Scientist: The target is an acetyltransferase from Flavobacteriaceae, possibly a single domain of it: MNATISYKEHYMNLANELVKTYPEFNFENHCYLRIALDNAVGTKWDTKIARPAYKNLTIVQRALVIDYLAHYLSDRDMLLSHNAISLAYRGKLV

The starting design is a 114-residue nanobody: QVQLVETGGGLVQPGGSLRLSCTASGFTFSMNVMTWYRQAPGKQRELVAVITSRGRYTNYTDSVRGRFTISRDNTKNMVYLQMNSLKPEDTAVYYCNVIFSDSWGQGTQVTVSS

Co-folded model of the target and the binder:
């Protein structure tokens, strides 16, 4: 049933669904992308990957971002744990 | 500990097909992204294919795109590589792995000989 959609469309669709899934966080889609990207890259992603991220990730990193975003939809604890890791990479207290 | 067992390699003529299998244990298979790599003699191990934990997204290195298909069966803890239209440059030892793991199986030899 699923038509071929671009990597950017998969990426953005998942992030937008997360905004709807967790209204209590008051996050925008780019917050969820940051969380997934930092965890897929293993640091503040934009120190290693040129903008825009979706064009410049490695093959494995692209798969990881999709996998993390999809898991966040049903695993609130993973999302919060990954957010804490992302904020730590960026020198922020959680 | 991560254990990976690759099977299905063999000798095949150019244009032929093979299906590789990988049995995985020692980690929660259904929660993890899986890969296939290959290593030809005298070369570094290179990524071939990747599949997300639920199997909904796959990707390939350019040299195999359109010829190889990665898939998985989470009920059996198995990952597969269907290799079609094989070429002599596909000759290598093929390895599966779970992402971030430094543990490797013995691999399975694929030889494409004219």
């Amino acid at each position: 049933m699923n038509a071929t959609i671009s990597y950017k469309e998969h990426y953005m669709n998942l992030a937008n669904e997360l905004v709807k899934t967790y209204p209590e966080f008051n996050f925008e889609n780019h917050c969820y992308l940051r969380i997934a990207l930092d965890n897929a890259v293993g640091t503040k992603w934009d120190t290693k990957i040129a903008r825009p991220a979706y064009k410049n990730l490695t093959i494995v990193q692209r798969a990881l971002v999709i996998d993390y975003l999809a898991h966040y939809l049903s695993d609130r604890d993973m999302l919060l744990s990954h957010n804490a890791i992302s904020l730590a990479y960026r020198g922020k207290l959680v | 500990q991560v254990q990976l067992v690759e099977t299905g390699g063999g000798l095949v003529q150019p244009g032929g097909s093979l299906r590789l299998s990988c049995t995985a244990s020692g980690f929660t298979f259904s929660m993890n992204v899986m890969t296939w790599y290959r290593q030809a003699p005298g070369k570094q191990r290179e990524l071939v294919a990747v599949i997300t934990s639920r199997g909904r997204y796959t990707n390939y290195t350019d040299s195999v795109r359109g010829r190889f298909t990665i898939s998985r069966d989470n009920t059996k803890n198995m990952v597969y590589l269907q290799m079609n239209s094989l070429k002599p440059e596909d000759t290598a030892v093929y390895y599966c792995n779970v992402i971030f793991s430094d543990s490797w199986g013995q691999g399975t030899q694929v030889t494409v000989s004219s």

How does it sit on the target?

Colleague: All structures and binding effects here are computed predictions, not measurements. Numbering is sequential along each chain, not by an antibody scheme.

The nanobody lies along a target helix, from I59 to H71. Its framework residues L47 and N59 cover target I59, with L47 also reaching V60. In CDR3, I99 rests against target V60 and L64, and F100 against L64. In CDR1, V33 meets target L64 and D67, and M31 lies against H71.

In CDR2, V50 touches target A63, T52 sits against A63, I66 and D67, and Y57 against Y7, A63 and I66. Binder S53 hydrogen-bonds to target D67 and H71, and R54 to S74.

Scientist: What happens with the CDR3 substitution I99Y?

Colleague: Predicted affinity increases. Isoleucine touches target V60 and L64, whereas tyrosine gives up V60, keeps L64 and hydrogen-bonds to Y68. Its ring probably preserves enough nonpolar packing while carrying a hydroxyl to a new partner. This becomes the parent sequence, on which further steps build.

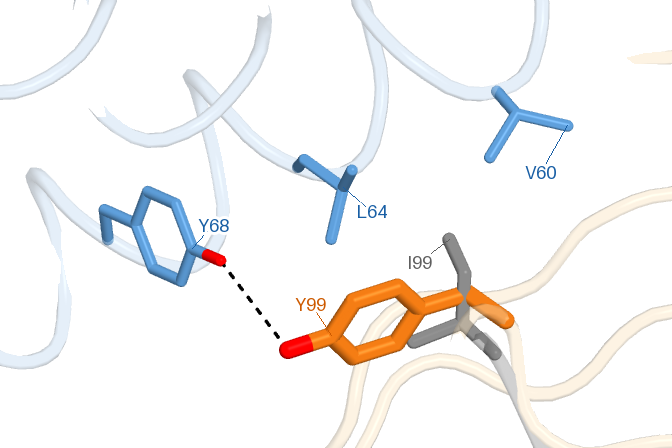
I99Y near target V60, L64 and Y68, with the old side chain gray, the new one orange and target residues blue. Throughout, dashed lines are the polar contacts of just the one model drawn; a bond that most other predictions lack is treated as absent in the text.

Scientist: What about M31R in CDR1 with R54L in CDR2?

Colleague: The pair comes out behind in the prediction. Binder position 31 trades packing against target H71 for a salt bridge with D75. R54, which in this parent hydrogen-bonds to target H71, becomes a leucine that only grazes D67. Losing that bond may outweigh the new charge pair, though this step alone cannot separate them. Neither substitution is kept.

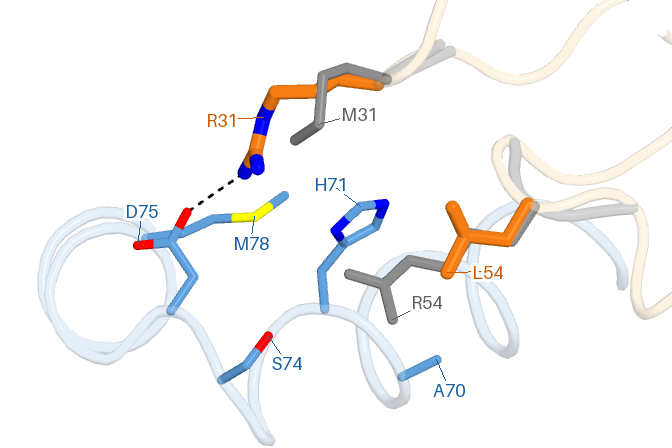
M31R and R54L with target H71, S74 and D75.

Scientist: And R56K, in CDR2?

Colleague: It is a much poorer predicted binder. Arginine only brushes target M1, and lysine has no consistent contact. Both are positively charged, and these contacts do not explain so large a loss.

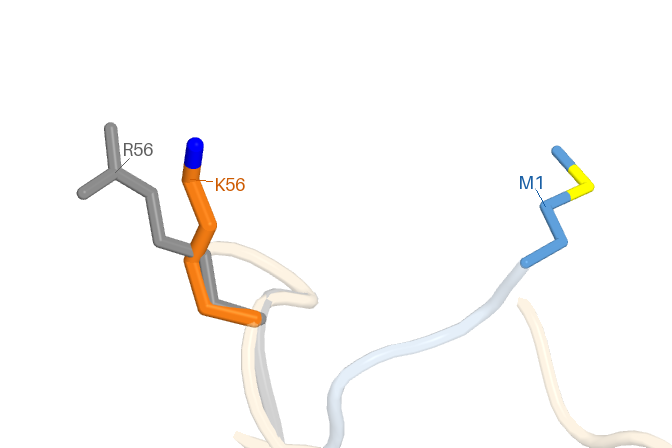
R56K with target M1.

Scientist: How does M31L fare alongside V50Y in CDR2?

Colleague: Predicted affinity decreases sharply. In the parent, M31 lies against target H71 and V50 against I59 and A63. The variant cannot be placed reliably, so its contacts are unknown. Tyrosine may be too bulky for valine's place against the helix, but M31L could contribute too.

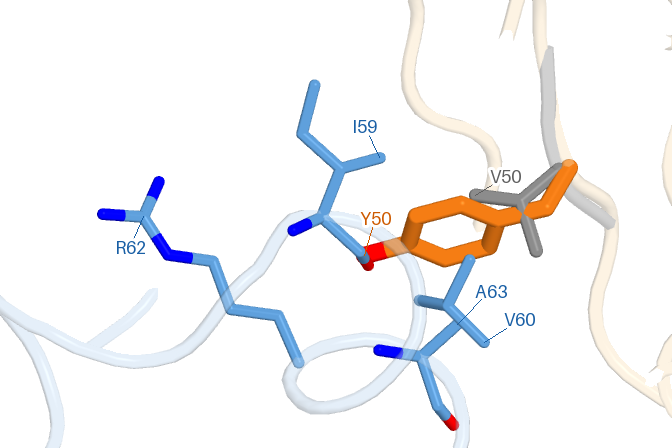
V50Y laid onto the earlier design's pose, with target I59, V60, R62 and A63.

Scientist: Suppose the step is V33I in CDR1 with S53T in CDR2.

Colleague: That is predicted to destabilize the complex greatly. V33 sits against target A63, L64 and D67, while S53 bonds to D67 and H71, including a backbone bond to D67. Each substitution adds just one carbon, yet no dependable arrangement emerges, suggesting little spare room at one or both sites.

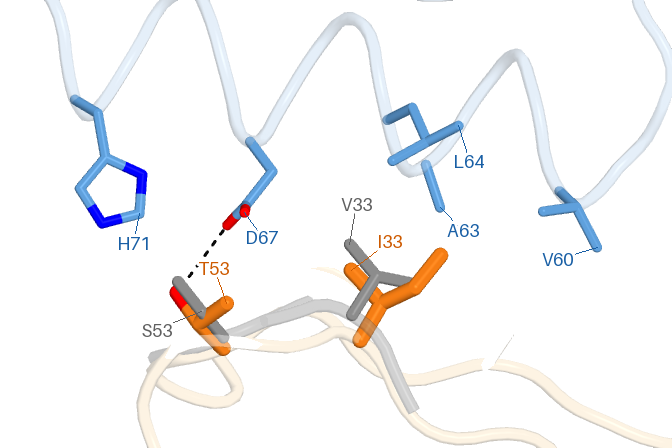
V33I and S53T with target A63, L64, D67 and H71.

Scientist: What do T52S and Y57F do together in CDR2?

Colleague: They come out far behind in the prediction, with the binding geometry uncertain. T52, against target A63 and D67, loses a methyl group. Y57, against target Y7, A63 and I66, loses its hydroxyl. Either group might support the fit or the loop's shape.

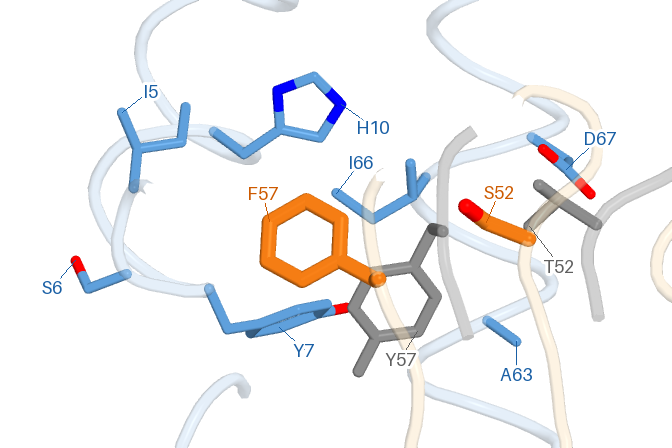
T52S and Y57F with target Y7, A63, I66 and D67.

Scientist: What about R54L by itself?

Colleague: It is a poorer predicted binder. The hydrogen bond to target H71 again gives way to a glancing contact with D67. Leucine's side chain cannot hydrogen-bond, and in this parent it seems to find too little packing to compensate. That could account for the earlier loss with M31R.

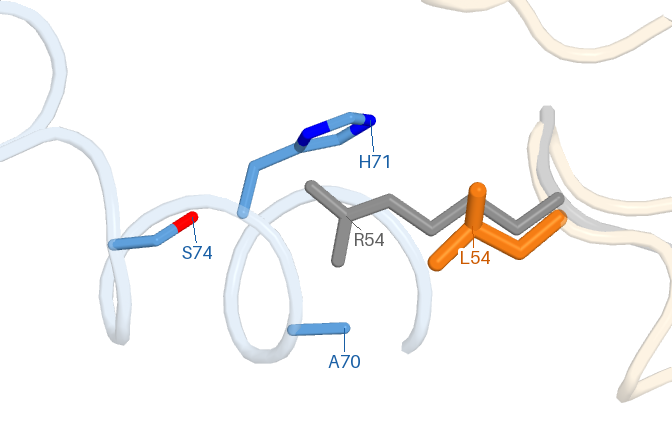
R54L with target A70, H71 and S74.

Scientist: And T35V in CDR1, combined with S53E?

Colleague: Predicted affinity decreases steeply, and the nanobody has no clear placement. T35 only skims target V60, whereas S53 bonds to D67 and H71. Glutamate would put a longer, negative side chain beside that aspartate. Repulsion is plausible, though the effect of T35V is not isolated.

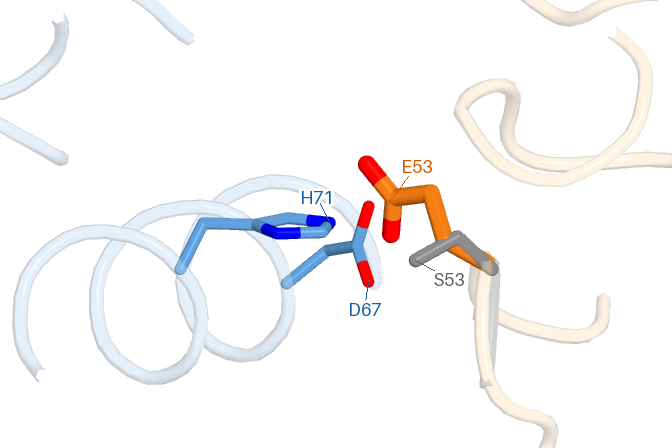
S53E laid onto the earlier design's pose, with target D67 and H71.

Scientist: How about T52W with Y99P?

Colleague: This is a far poorer predicted binder, with no trustworthy contacts to inspect. Tryptophan could crowd target A63 and D67, where threonine fits. Proline cannot reproduce tyrosine's hydrogen bond to target Y68, and it may bend CDR3 away from L64.

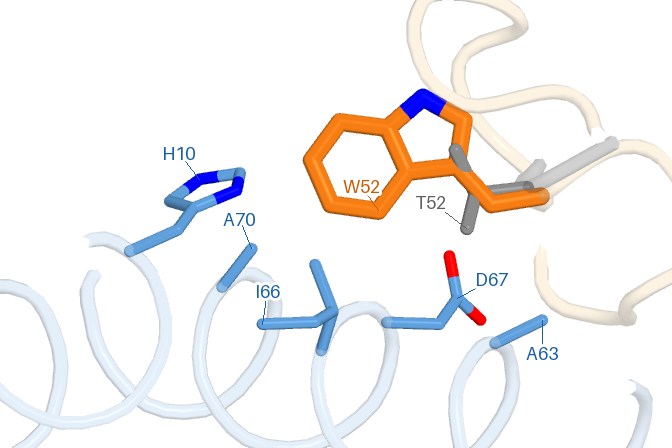
T52W with target A63, I66 and D67.

Scientist: What does T52P do alone?

Colleague: It is predicted to destabilize the complex severely. Threonine's packing against target A63 and D67 gives way to an unresolved interface. Proline removes both a hydroxyl and the backbone NH and restricts the chain, so it may distort the stretch that presents binder S53.

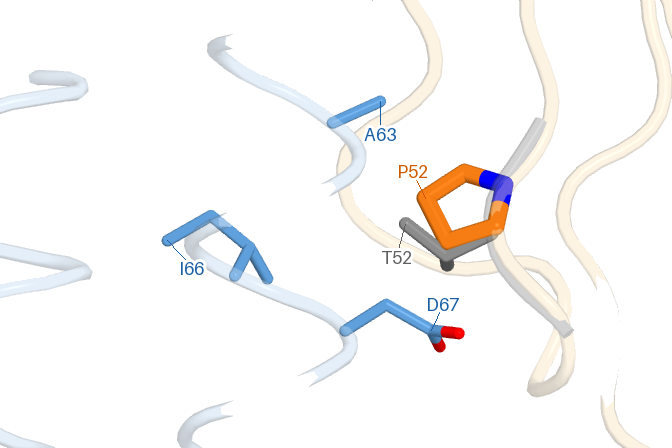
T52P laid onto the earlier design's pose, with target A63, I66 and D67.

Scientist: And the neighboring substitutions T52F and S53D?

Colleague: The variant comes out well behind in the prediction and cannot be positioned with confidence. Phenylalanine needs more room than threonine occupies beside target A63, while aspartate brings negative charge to where serine bonds with target D67. Crowding, repulsion or both could be responsible.

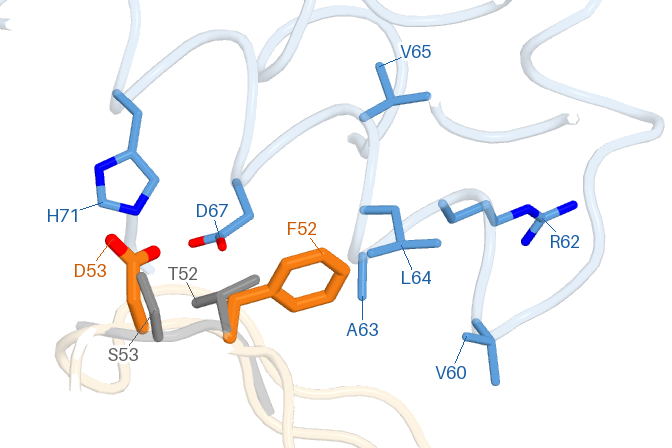
T52F and S53D laid onto the earlier design's pose, with target A63, D67 and H71.

Scientist: What follows from S53P with R54S?

Colleague: A large decrease in predicted affinity, with no settled binding mode. The parent residues together hydrogen-bond to target D67 and H71. Proline can donate no such bond from backbone or side chain, and serine at binder position 54 may be too short to reach H71.

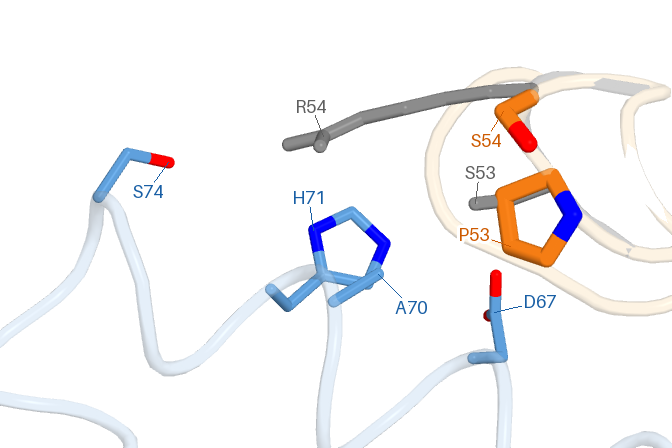
S53P and R54S laid onto the earlier design's pose, with target D67, H71 and S74.

Scientist: And S53G on its own?

Colleague: It is a much poorer predicted binder, and its placement is uncertain. Glycine keeps the backbone NH but lacks the hydroxyl that serves target D67 and H71, and it makes the loop more flexible. Since it cannot cause crowding, serine itself appears to contribute something beyond small size.

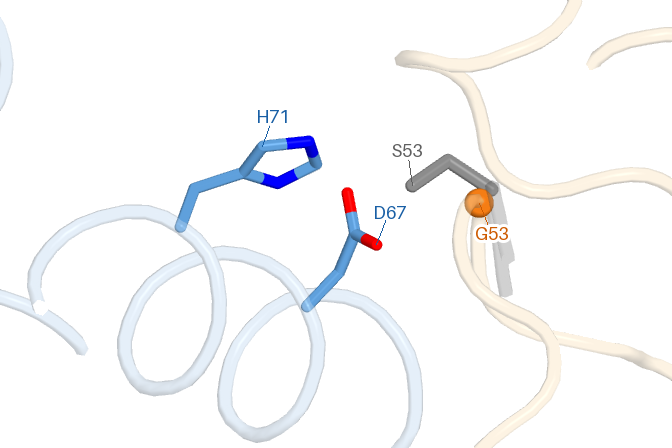
S53G with target D67 and H71.

Scientist: How do M31I and Y57D fare?

Colleague: They are predicted to destabilize the complex strongly, leaving no reliable picture of the interface. Isoleucine changes the shape offered to target H71. Aspartate replaces the ring against target Y7, A63 and I66 with a short, charged group, probably a poor match for that largely nonpolar patch. Their shares of the loss are unknown.

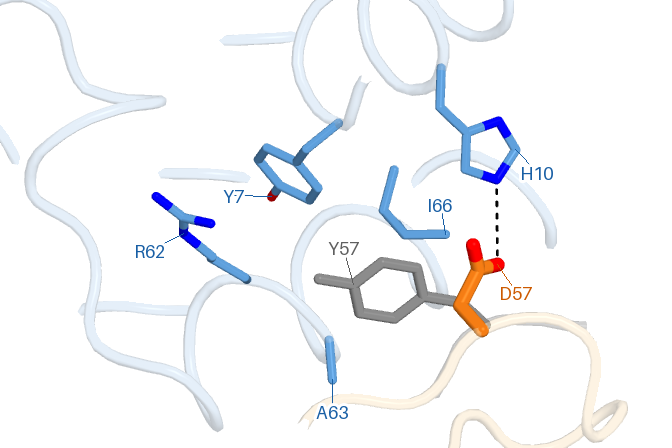
Y57D with target Y7, A63 and I66.

Scientist: What about R56H?

Colleague: Predicted affinity is essentially unchanged. A faint contact with target M1 is exchanged for equally faint ones with H10, I66, D67 and A70. Brushing more residues apparently adds little without close packing. The parent sequence still carries only I99Y.

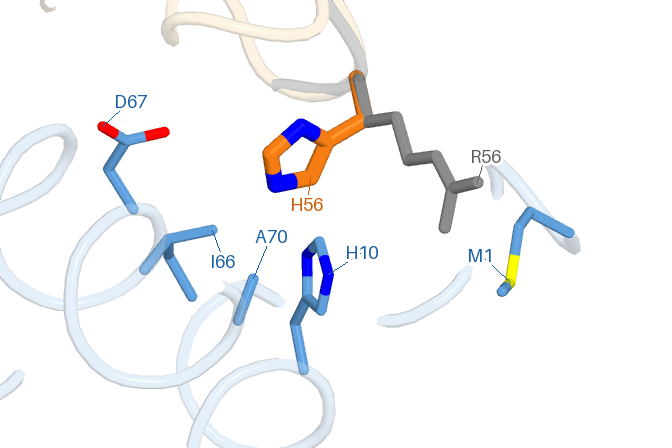
R56H with target M1, H10, I66, D67 and A70.

Scientist: Suppose V50I is paired with Y99M.

Colleague: The pair comes out far behind in the prediction, with its geometry in doubt. Isoleucine adds bulk where valine meets target I59 and A63. Methionine might still cover target L64 but lacks the hydroxyl that bonds to Y68. Either substitution could be the cause.

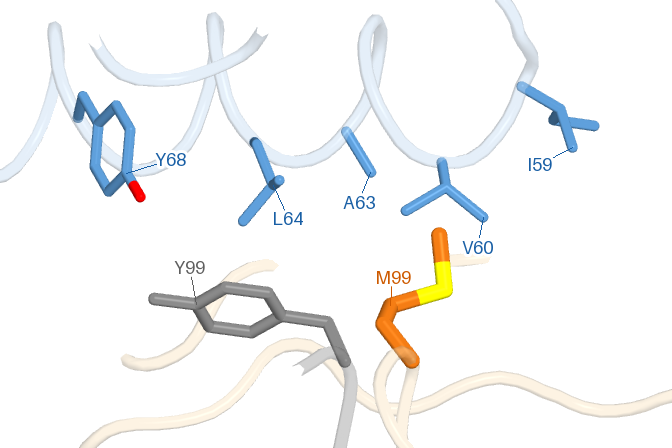
Y99M with target V60, L64 and Y68.

Scientist: What does Y57I do?

Colleague: Predicted affinity decreases greatly, and the new contacts cannot be established. Isoleucine is nonpolar, but shorter than tyrosine and branched. Spanning target Y7, A63 and I66 seems to take more than hydrophobicity, perhaps tyrosine's flat ring, its hydroxyl or both.

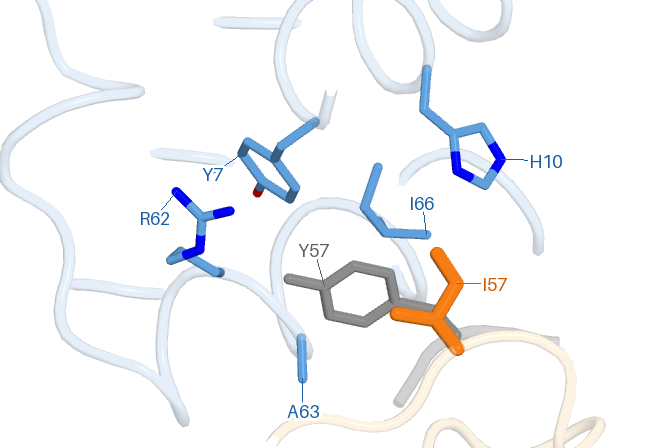
Y57I with target Y7, A63 and I66.

Scientist: And R54L together with R56I?

Colleague: That is a better predicted binder. L54 gives up arginine's hydrogen bond to target H71 but packs against that residue instead. I56 replaces the marginal M1 contact with packing on target I66, a natural nonpolar match.

Because R54L alone lowers predicted affinity, R56I makes the difference in this background, perhaps also by settling the loop so that leucine reaches H71. Whether R56I needs R54L is unknown. Both join I99Y in the parent sequence.

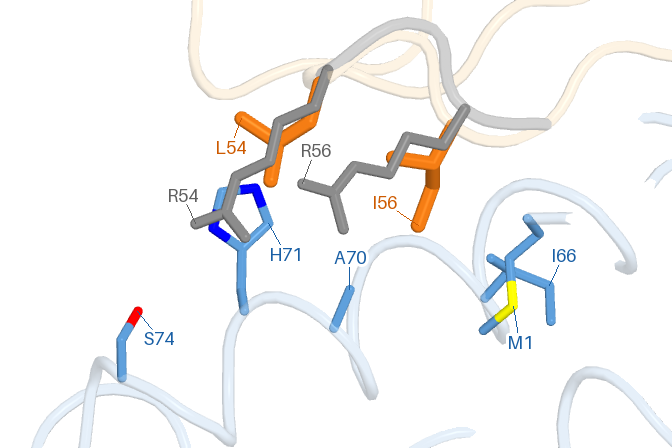
R54L and R56I with target M1, I66 and H71.

Scientist: What about M31R with Y99V?

Colleague: They are predicted to stabilize the complex, and both are kept. R31 retains methionine's packing against target H71 and adds a salt bridge to D75, as suits a long side chain with a positive tip. In this parent, Y99 touches target L64 but no longer bonds to Y68, so there may be little to lose, and valine covers both V60 and L64.

Elsewhere, binder Y57 gains contact with target R62 and F100 with L64, while V50 loses I59. Neither substitution can be credited alone.

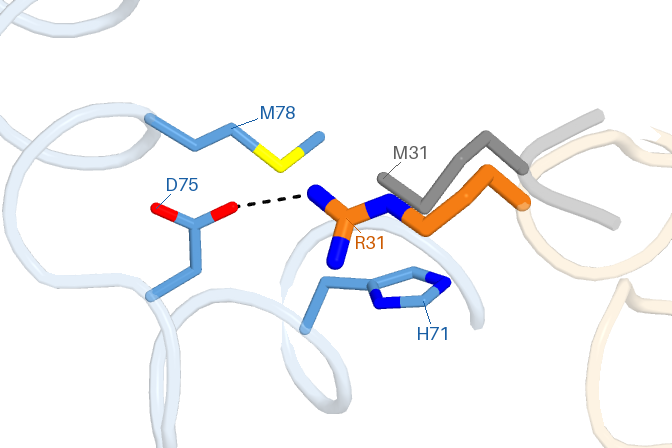
M31R with target H71, D75 and M78.

Scientist: Which design is best overall?

Colleague: The one carrying M31R, R54L, R56I and I99V relative to the start. It is a far better predicted binder than the starting design, with a confidently modelled interface: QVQLVETGGGLVQPGGSLRLSCTASGFTFSRNVMTWYRQAPGKQRELVAVITSLGIYTNYTDSVRGRFTISRDNTKNMVYLQMNSLKPEDTAVYYCNVVFSDSWGQGTQVTVSS

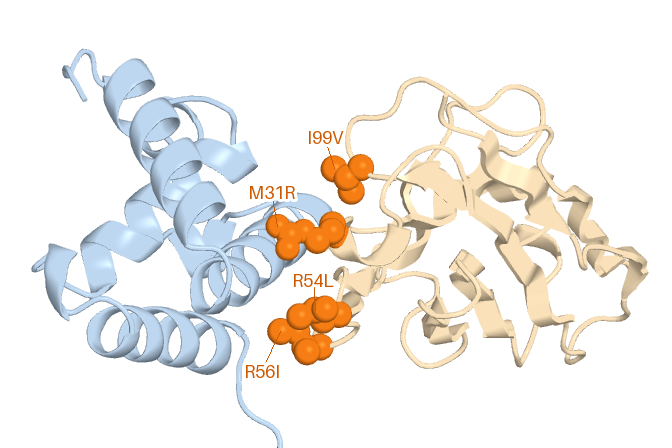
The whole final complex, with the target pale blue, the binder pale orange and side chains that differ from the start as orange spheres.

Scientist: So what does this target want from a binder?

Colleague: The predictions favor nonpolar cover along its helix. Binder L47 covers target I59 and V60, V99 and F100 share L64, and V33 and V50 sit against L64 and A63 respectively. Around target I66, they favor isoleucine at binder position 56 and tyrosine at 57.

Toward the polar end, they favor T52 against target D67 and S53 hydrogen-bonding to D67 and H71. Arginine at binder position 31 can reach target D75, though its benefit appears only alongside Y99V. Position 99 accepts tyrosine or valine, depending on context. Leucine at 54 is favored only in company with I56 and is not among the final design's main contacts.

The predictions argue against proline at 52, glycine at 53, lysine at 56 and isoleucine at 57. Less certainly, since those substitutions come in pairs, they disfavor extra bulk at 33, 50, 52 and 53, and negative charge at 53 or 57. Overall, they favor preserving the small residues that fit closely against the helix while adding packing and charge pairing around them.